User: Which surface does this nanobody cover on its target, the ECF RNA polymerase sigma factor SigE from Planctomycetia?

Target: MSEFPETRDSLLVQVQDPANRDAWEMFARIYRPVIVRIARARGLQHADAQDLSQQVLMAVASAIGDWEKRDDSTRFRHWLSRVTKNAILNALMRRPRDQAVGGSSVDELLREAVDRDGATTELIETELRRELYLRAAEMVKVEFRPDSWQAFELSVAGDLTIEQIAAELGKSVGAIYTARSRIMFRLREVISELGEQDP

Nanobody: QVKLQESGGGLVQPGGSLRLSCASSVPIGDGFYMGWYRQAPGKQRELVAGIGTFGTTFYADSVKGRFTISRDDAKNTVFLQMNSLTTEDTAVYYCNAKQFNFLEVESYWGQGTQVTVSS

The predicted pose of the binder on its target:
């Protein structure tokens, strides 16, 4: 008897299953650099930024474990996205030496955060979008021939016109636009799969 | 936050060679498109060579066959090997890193290294 087929739900839905260690590892791989980068920009040393990222991820993992087991993947996905952003915000607003594992410290990271001017929340969202793009680009570029990806990169870099790119690569102008369109579509699809977006 | 440091410039005779290096403060393997530009006195900065994430390369016509760009992502370093130099190659050479977000581009520049080709 074969196992159940692996679902192609978004990453945020997949982490609901505690047996899906690959999903959790990918989630952590996306969010850890975001937390570290913001913490470093806020003046934390590298070791403290890593500790902060671990605290946030542990709090989120604990929250996932406490979630009601309901067949409502849309509600879980939105909840997880919100809880994760709150945990990051709370961690950035607290002093690093308030390090406790489990119990009340985890609960405090998960509580609704207050960001009066919205500046830190916007930073978190901006850095998350940037990280999702980078991860999607890593996954998508192997689906295309090197010259298709080169056409895309040159077209975005801004040093050459489309006609110059076509001439350099020995392609028609239409082929350049086609490569750009196909790569952009795949990037949007993969970002939707990795993030909060509905497919 | 991306810092680029060029090295390897100097004085060289026509027909000689130089190897420029550009060290990055961050991993360039995280999707950076890397390039070399140059600016001669009184002229606008021009693209010399580029290298993408697949290692595919672009060269300006004036340097094709003479210059080779390469990247070592493990060392966060980009190189420009310059052979058969002429006085027309005299310029300040700048390293450039581009980070894409769809159609948006963030560009980072080094301080430049002087290359002088003179007899």
């Amino acid at each position: 008897m074969s196992e159940f087929p692996e679902t192609r739900d978004s990453l945020l839905v997949q982490v609901q299953d505690p047996a899906n260690r690959d999903a959790w590892e990918m989630f952590a791989r996306i969010y850890r650099p975001v937390i570290v980068r913001i913490a470093r920009a806020r003046g934390l040393q590298h070791a403290d930024a890593q500790d902060l990222s671990q605290q946030v991820l542990m709090a989120v993992a604990s929250a996932i474990g406490d979630w009601e087991k309901r067949d409502d993947s849309t509600r879980f996905r939105h909840w997880l996205s919100r809880v994760t952003k709150n945990a990051i915000l709370n961690a950035l607003m607290r002093r690093p030496r308030d390090q406790a594992v489990g119990g009340s410290s985890v609960d405090e990271l998960l509580r609704e955060a207050v960001d009066r001017d919205g500046a830190t929340t916007e930073l978190i969202e901006t850095e998350l979008r940037r990280e999702l793009y980078l991860r999607a680009a890593e996954m998508v570029k192997v689906e295309f021939r090197p010259d298709s990806w080169q056409a895309f990169e040159l077209s975005v870099a801004g040093d050459l016109t489309i006609e110059q790119i076509a001439a350099e690569l020995g392609k028609s102008v239409g082929a350049i636009y086609t490569a750009r369109s196909r790569i952009m579509f795949r990037l949007r699809e993969v970002i939707s799969e990795l993030g909060e977006q509905d497919p | 936050q991306v810092k680029l440091q060029e090295s390897g410039g100097g004085l060289v005779q026509p027909g000689g060679s130089l190897r420029l290096s550009c060290a990055s403060s961050v991993p360039i393997g995280d999707g950076f498109y890397m390039g070399w530009y140059r600016q001669a006195p009184g002229k606008q900065r021009e693209l010399v060579a580029g290298i993408g994430t697949f290692g595919t390369t672009f060269y300006a016509d004036s340097v094709k066959g003479r210059f080779t760009i390469s990247r070592d992502d493990a060392k966060n370093t980009v190189f420009l090997q310059m052979n058969s130099l002429t006085t027309e190659d005299t310029a300040v050479y700048y390293c450039n890193a581009k980070q894409f977000n769809f159609l948006e581009v963030e560009s980072y520049w080094g301080q430049g290294t002087q290359v002088t080709v003179s007899s």

Advisor: A mostly helical face, with hydrophobic Y133, V156, A157 and M184 among charged R130, E153, D159 and E168. Numbering is sequential along each chain, not an antibody scheme, so residues above 119 are always the target's. All structures and binding effects here are computed, not measured. Each variant is compared with the best design so far, the reference.

User: Does swapping in Y33D, T53I, L103M and Y108K weaken or strengthen the predicted association?

Advisor: It is predicted to weaken it greatly. No reliable pose emerges. Isoleucine cannot make T53's side-chain hydrogen bonds to target W149 and E153, and D33 could repel E153, but neither swap is isolated.

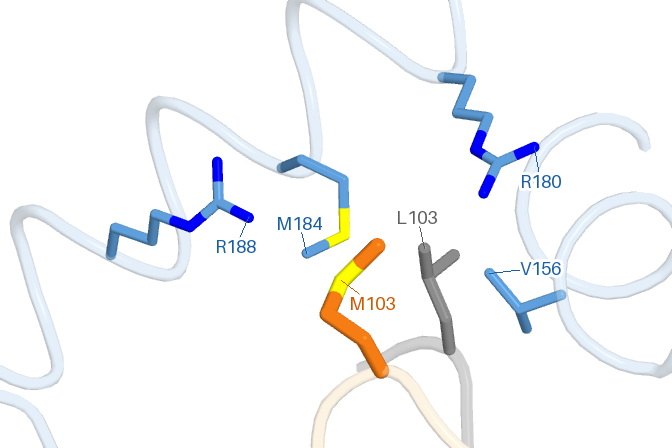
L103M near target V156, M184 and R188, with the old side chain gray, the new orange and the target blue. Dashes in these pictures mark polar contacts in a single prediction; the description keeps to bonds found in a majority of the models.

User: Would T53I, T56D, F58R and F102I make the binder better?

Advisor: Probably not; it looks far worse, with no dependable placement. T53's hydroxyl goes again, as do the rings resting on target L160 (F58) and among Y133, M184, L187, R188 and I191 (F102).

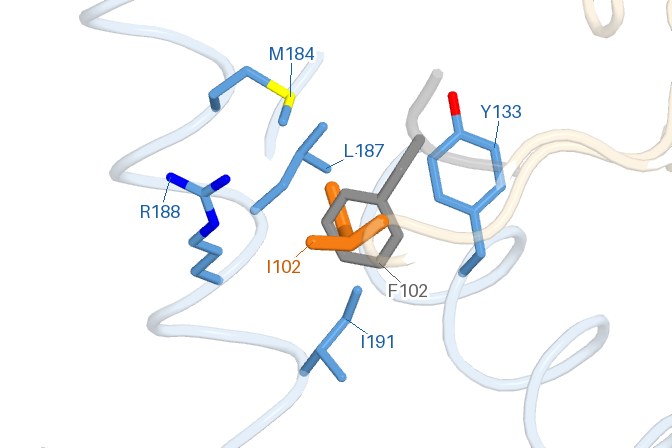
F102I beside target Y133, M184, L187, R188 and I191.

User: Is a variant with T53R, F58M, F100Y and N101K worth synthesizing, going by predicted affinity?

Advisor: No, it is predicted to bind much worse. The pose is uncertain, though arginine may be too bulky for T53's place against target W149 and E153.

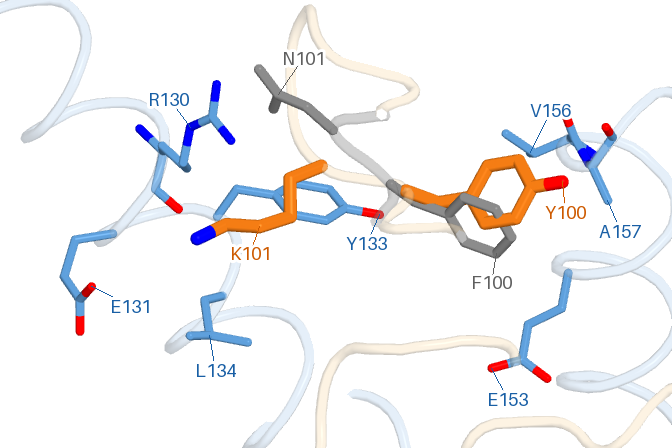
F100Y and N101K overlaid on the earlier pose, near target R130, Y133 and V156.

User: Would F100L alone be expected to bind less well than the reference?

Advisor: Yes, far less well, by prediction. In CDR3, F100 lies against target Y133, E153, V156 and A157, while leucine keeps only Y133. This patch seems to need a broad ring.

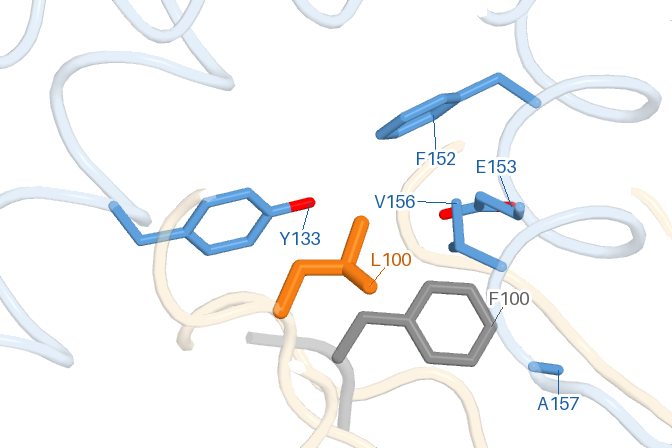
F100L with target Y133, E153, V156 and A157.

User: Do F54Y and K98F weaken or strengthen the modelled binding?

Advisor: They are expected to weaken it sharply, leaving no trustworthy pose. K98F removes a salt bridge to target D159, and F54Y adds a hydroxyl to a ring nestled against K141, P146 and W149. Either could be responsible.

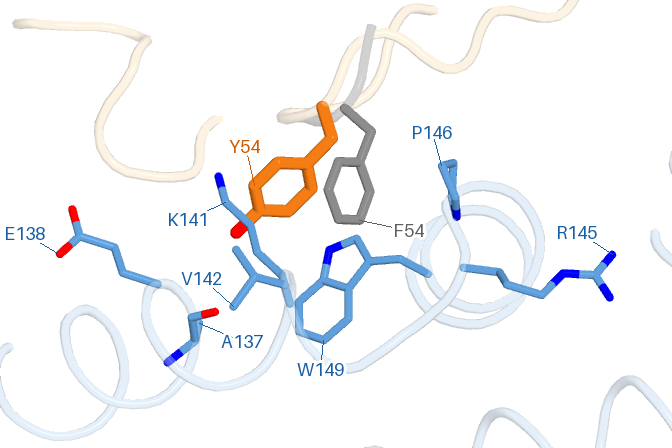
F54Y overlaid on the earlier pose, near target K141, P146 and W149.

User: Would F58Y improve the binder?

Advisor: Probably, yes, and it becomes the reference. Either ring at this CDR2 position rests on target L160 and E168, so the contacts don't explain the gain. A hydroxyl may suit that partly polar edge.

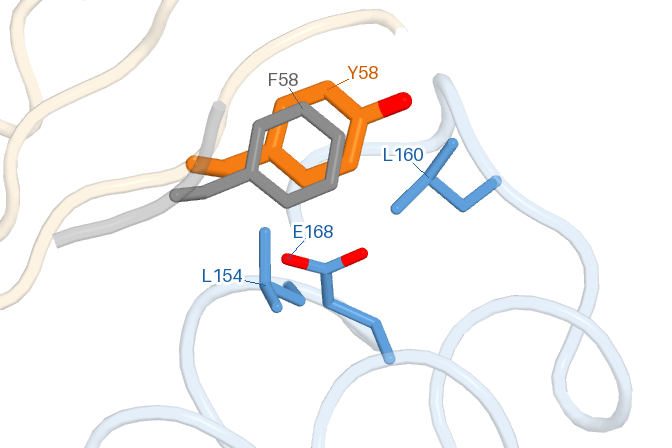
F58Y beside target L154, L160 and E168.

User: Is a variant with D30T, T56A, F102H and E106R worth making?

Advisor: No, it is expected to bind worse. The binder shifts and T30 gains a hydrogen bond to target K141. However, H102 retains only R188 and I191 of the phenylalanine's partners, and reversing E106's charge removes its salt bridge to R130.

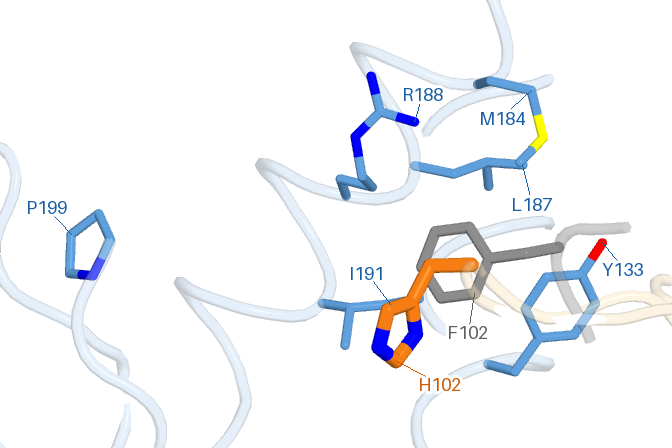
F102H near target M184, R188 and I191.

User: Would G52E, T56K, F102Y and Y108W be predicted to bind less well than the reference?

Advisor: Yes, much less well in the prediction, which finds no convincing pose. G52 sits close to target E153, so glutamate might bring crowding and repulsion.

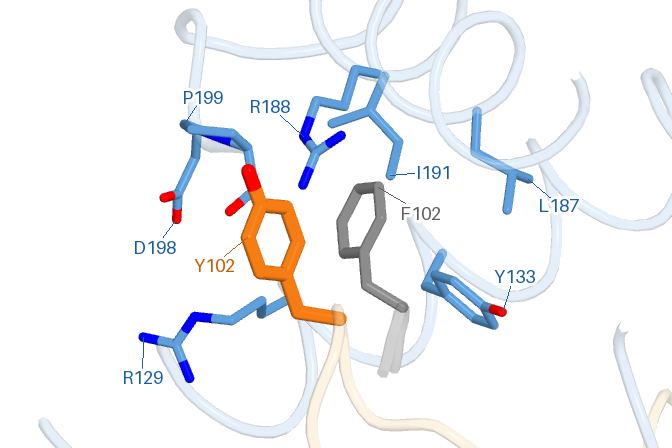
F102Y overlaid on the earlier pose, near target Y133, R188 and I191.

User: Does L103F alone weaken or strengthen the computed association?

Advisor: It greatly weakens the predicted association. L103 touches target M184, whereas phenylalanine finds no lasting partner, and neighboring F102 loses Y133. The larger ring may not fit this version of CDR3.

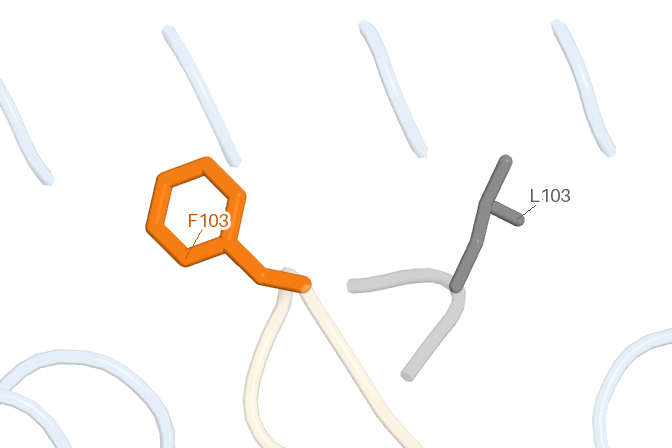
L103F with the old binder overlaid on the new pose and no target residue close enough to draw.

User: Would N101D with F102G make the binder better?

Advisor: Probably not; it looks worse. D101 gains a salt bridge to target R129, but glycine gives up the ring's hydrophobic packing. L103 also leaves M184, and F100 trades E153 and A157 for F152 and M184.

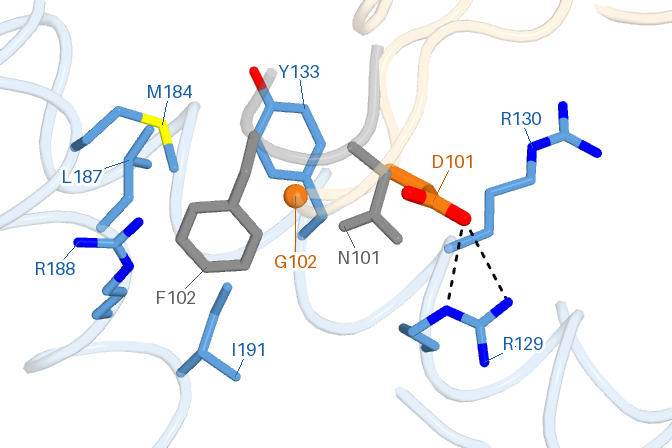
N101D and F102G near target R129, Y133 and M184.

User: Do the predictions justify synthesizing a variant with G29P, Y33F, F100L and N101S?

Advisor: No, it is predicted to bind worse. In a shifted pose, P29 reaches target R37 and R130, and F33 meets L154 and A157. But T53 loses its hydrogen bond to W149, and L100 covers only Y133 and V156, echoing leucine's earlier shortfall.

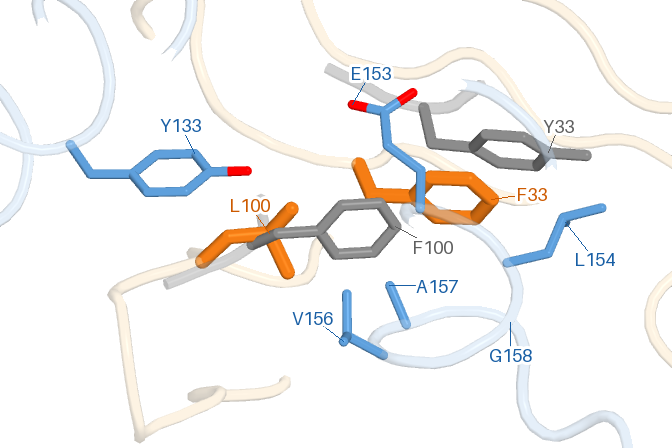
F100L and Y33F with target Y133, L154, V156 and A157.

User: Would Y33F with F102G be expected to bind less well than the reference?

Advisor: No, it is predicted to bind better, and both swaps carry forward. The binder repositions, with F33 in CDR1 spreading from target E153 onto L154, A157 and G158. G102 makes a backbone hydrogen bond with R129, and L103 occupies the hydrophobic site F102 vacates. Each swap also appears in a losing variant, so context seems to matter.

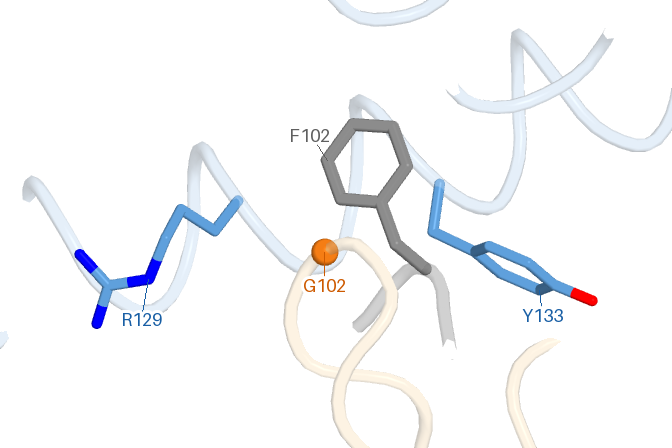
F102G near target R129 and Y133, with the old binder overlaid on the new pose.

User: Do D30R, G31S, N101D and L103F weaken or strengthen the modelled binding?

Advisor: They strengthen it in the prediction, giving a new reference. R30 settles on target L134, S31 has no stable contact, and D101 turns a hydrogen bond with R129 into a salt bridge. F103 keeps only R188 of leucine's partners, but binder F32 gains Y133 and F152, and P27 gains target R40. No swap earns the credit alone, and L103F may be tolerated now because the neighboring ring is gone.

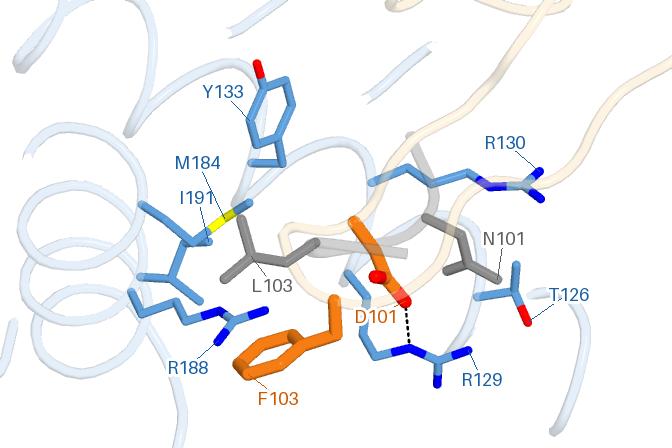
N101D and L103F near target R129, R130 and R188.

User: Would G29S, F33R, G102L and F103I be an improvement?

Advisor: Probably not; it looks worse. L102 fills the site around target M184 and I191, replacing glycine's backbone hydrogen bond to R188, and I103 moves to R129. R33 trades packing on L154 and A157 for a salt bridge to E153, while F32 loses F152. The lost aromatic contacts may outweigh the gains.

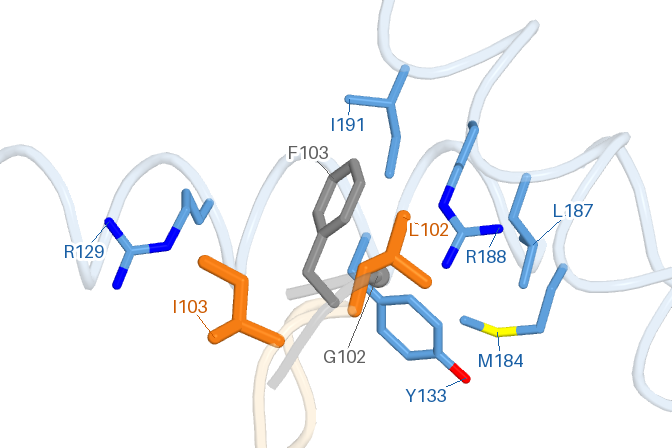
G102L and F103I with target R129, M184, R188 and I191.

User: Is a variant with V26F, G52N, T56S and Y108K worth synthesizing?

Advisor: No, its predicted binding is weaker. N52 gains a hydrogen bond to target E153, but S56 lets go of Q150, and K108 loses tyrosine's hydrogen bond to R130, whose charge may repel it. F26 only grazes target R37.

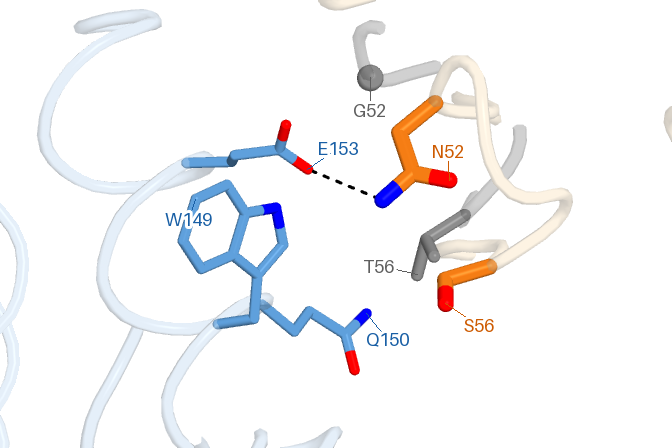
G52N and T56S beside target W149, Q150 and E153.

User: Would V26D, P27V, I28T and F33Y be predicted to bind less well than the reference?

Advisor: No, about as well by prediction, so the reference stays. V27 exchanges proline's contact with target R40 for packing on target A41 and a backbone hydrogen bond to target R37. D26 and T28 merely brush the surface, and Y33 keeps L154 and A157 while adding E153.

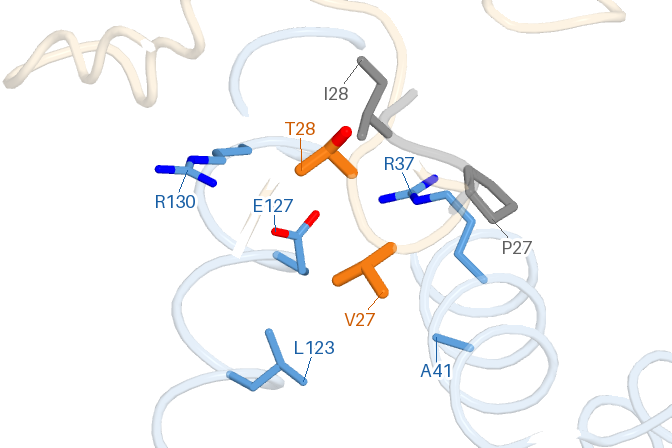
P27V and I28T near target R37, A41 and R130, with the old binder overlaid on the new pose.

User: Which design is best overall?

Advisor: The one carrying D30R, G31S, Y33F, F58Y, N101D, F102G and L103F. It is predicted to bind far better than the start, with a confidently modelled interface.

Final design: QVKLQESGGGLVQPGGSLRLSCASSVPIGRSFFMGWYRQAPGKQRELVAGIGTFGTTYYADSVKGRFTISRDDAKNTVFLQMNSLTTEDTAVYYCNAKQFDGFEVESYWGQGTQVTVSS

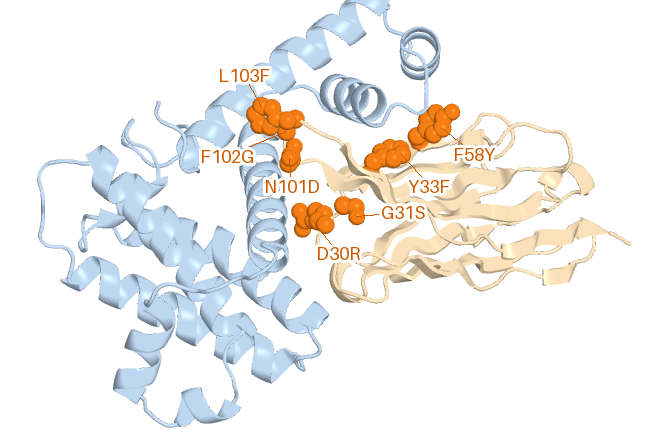
The final complex, target pale blue and binder pale orange, with changed side chains as orange spheres.

User: What does this target want from a binder?

Advisor: The predictions favor aromatic coverage of the helical face. Binder F32 and F100 share target Y133 and V156, F33 or Y33 covers L154 and A157, F54 rests on K141 and W149, and Y58 outperforms phenylalanine beside L160 and E168.

Complementary charges surround these rings: binder K98 with D159, K64 with E168, D101 with R129, and E106 with R130. Binder Y37, T53, T57 and Y108 add hydrogen bonds to D159, E153, Q150 and R130, respectively.

The predictions disfavor leucine at binder position 100, and F103 next to F102. Glycine at 102 is favored only in combination, here with Y33F. With less certainty, since these swaps come in groups, they discourage replacing G52, T53 or K98, charging position 33, and placing positive residues at 106 or 108 near target R130.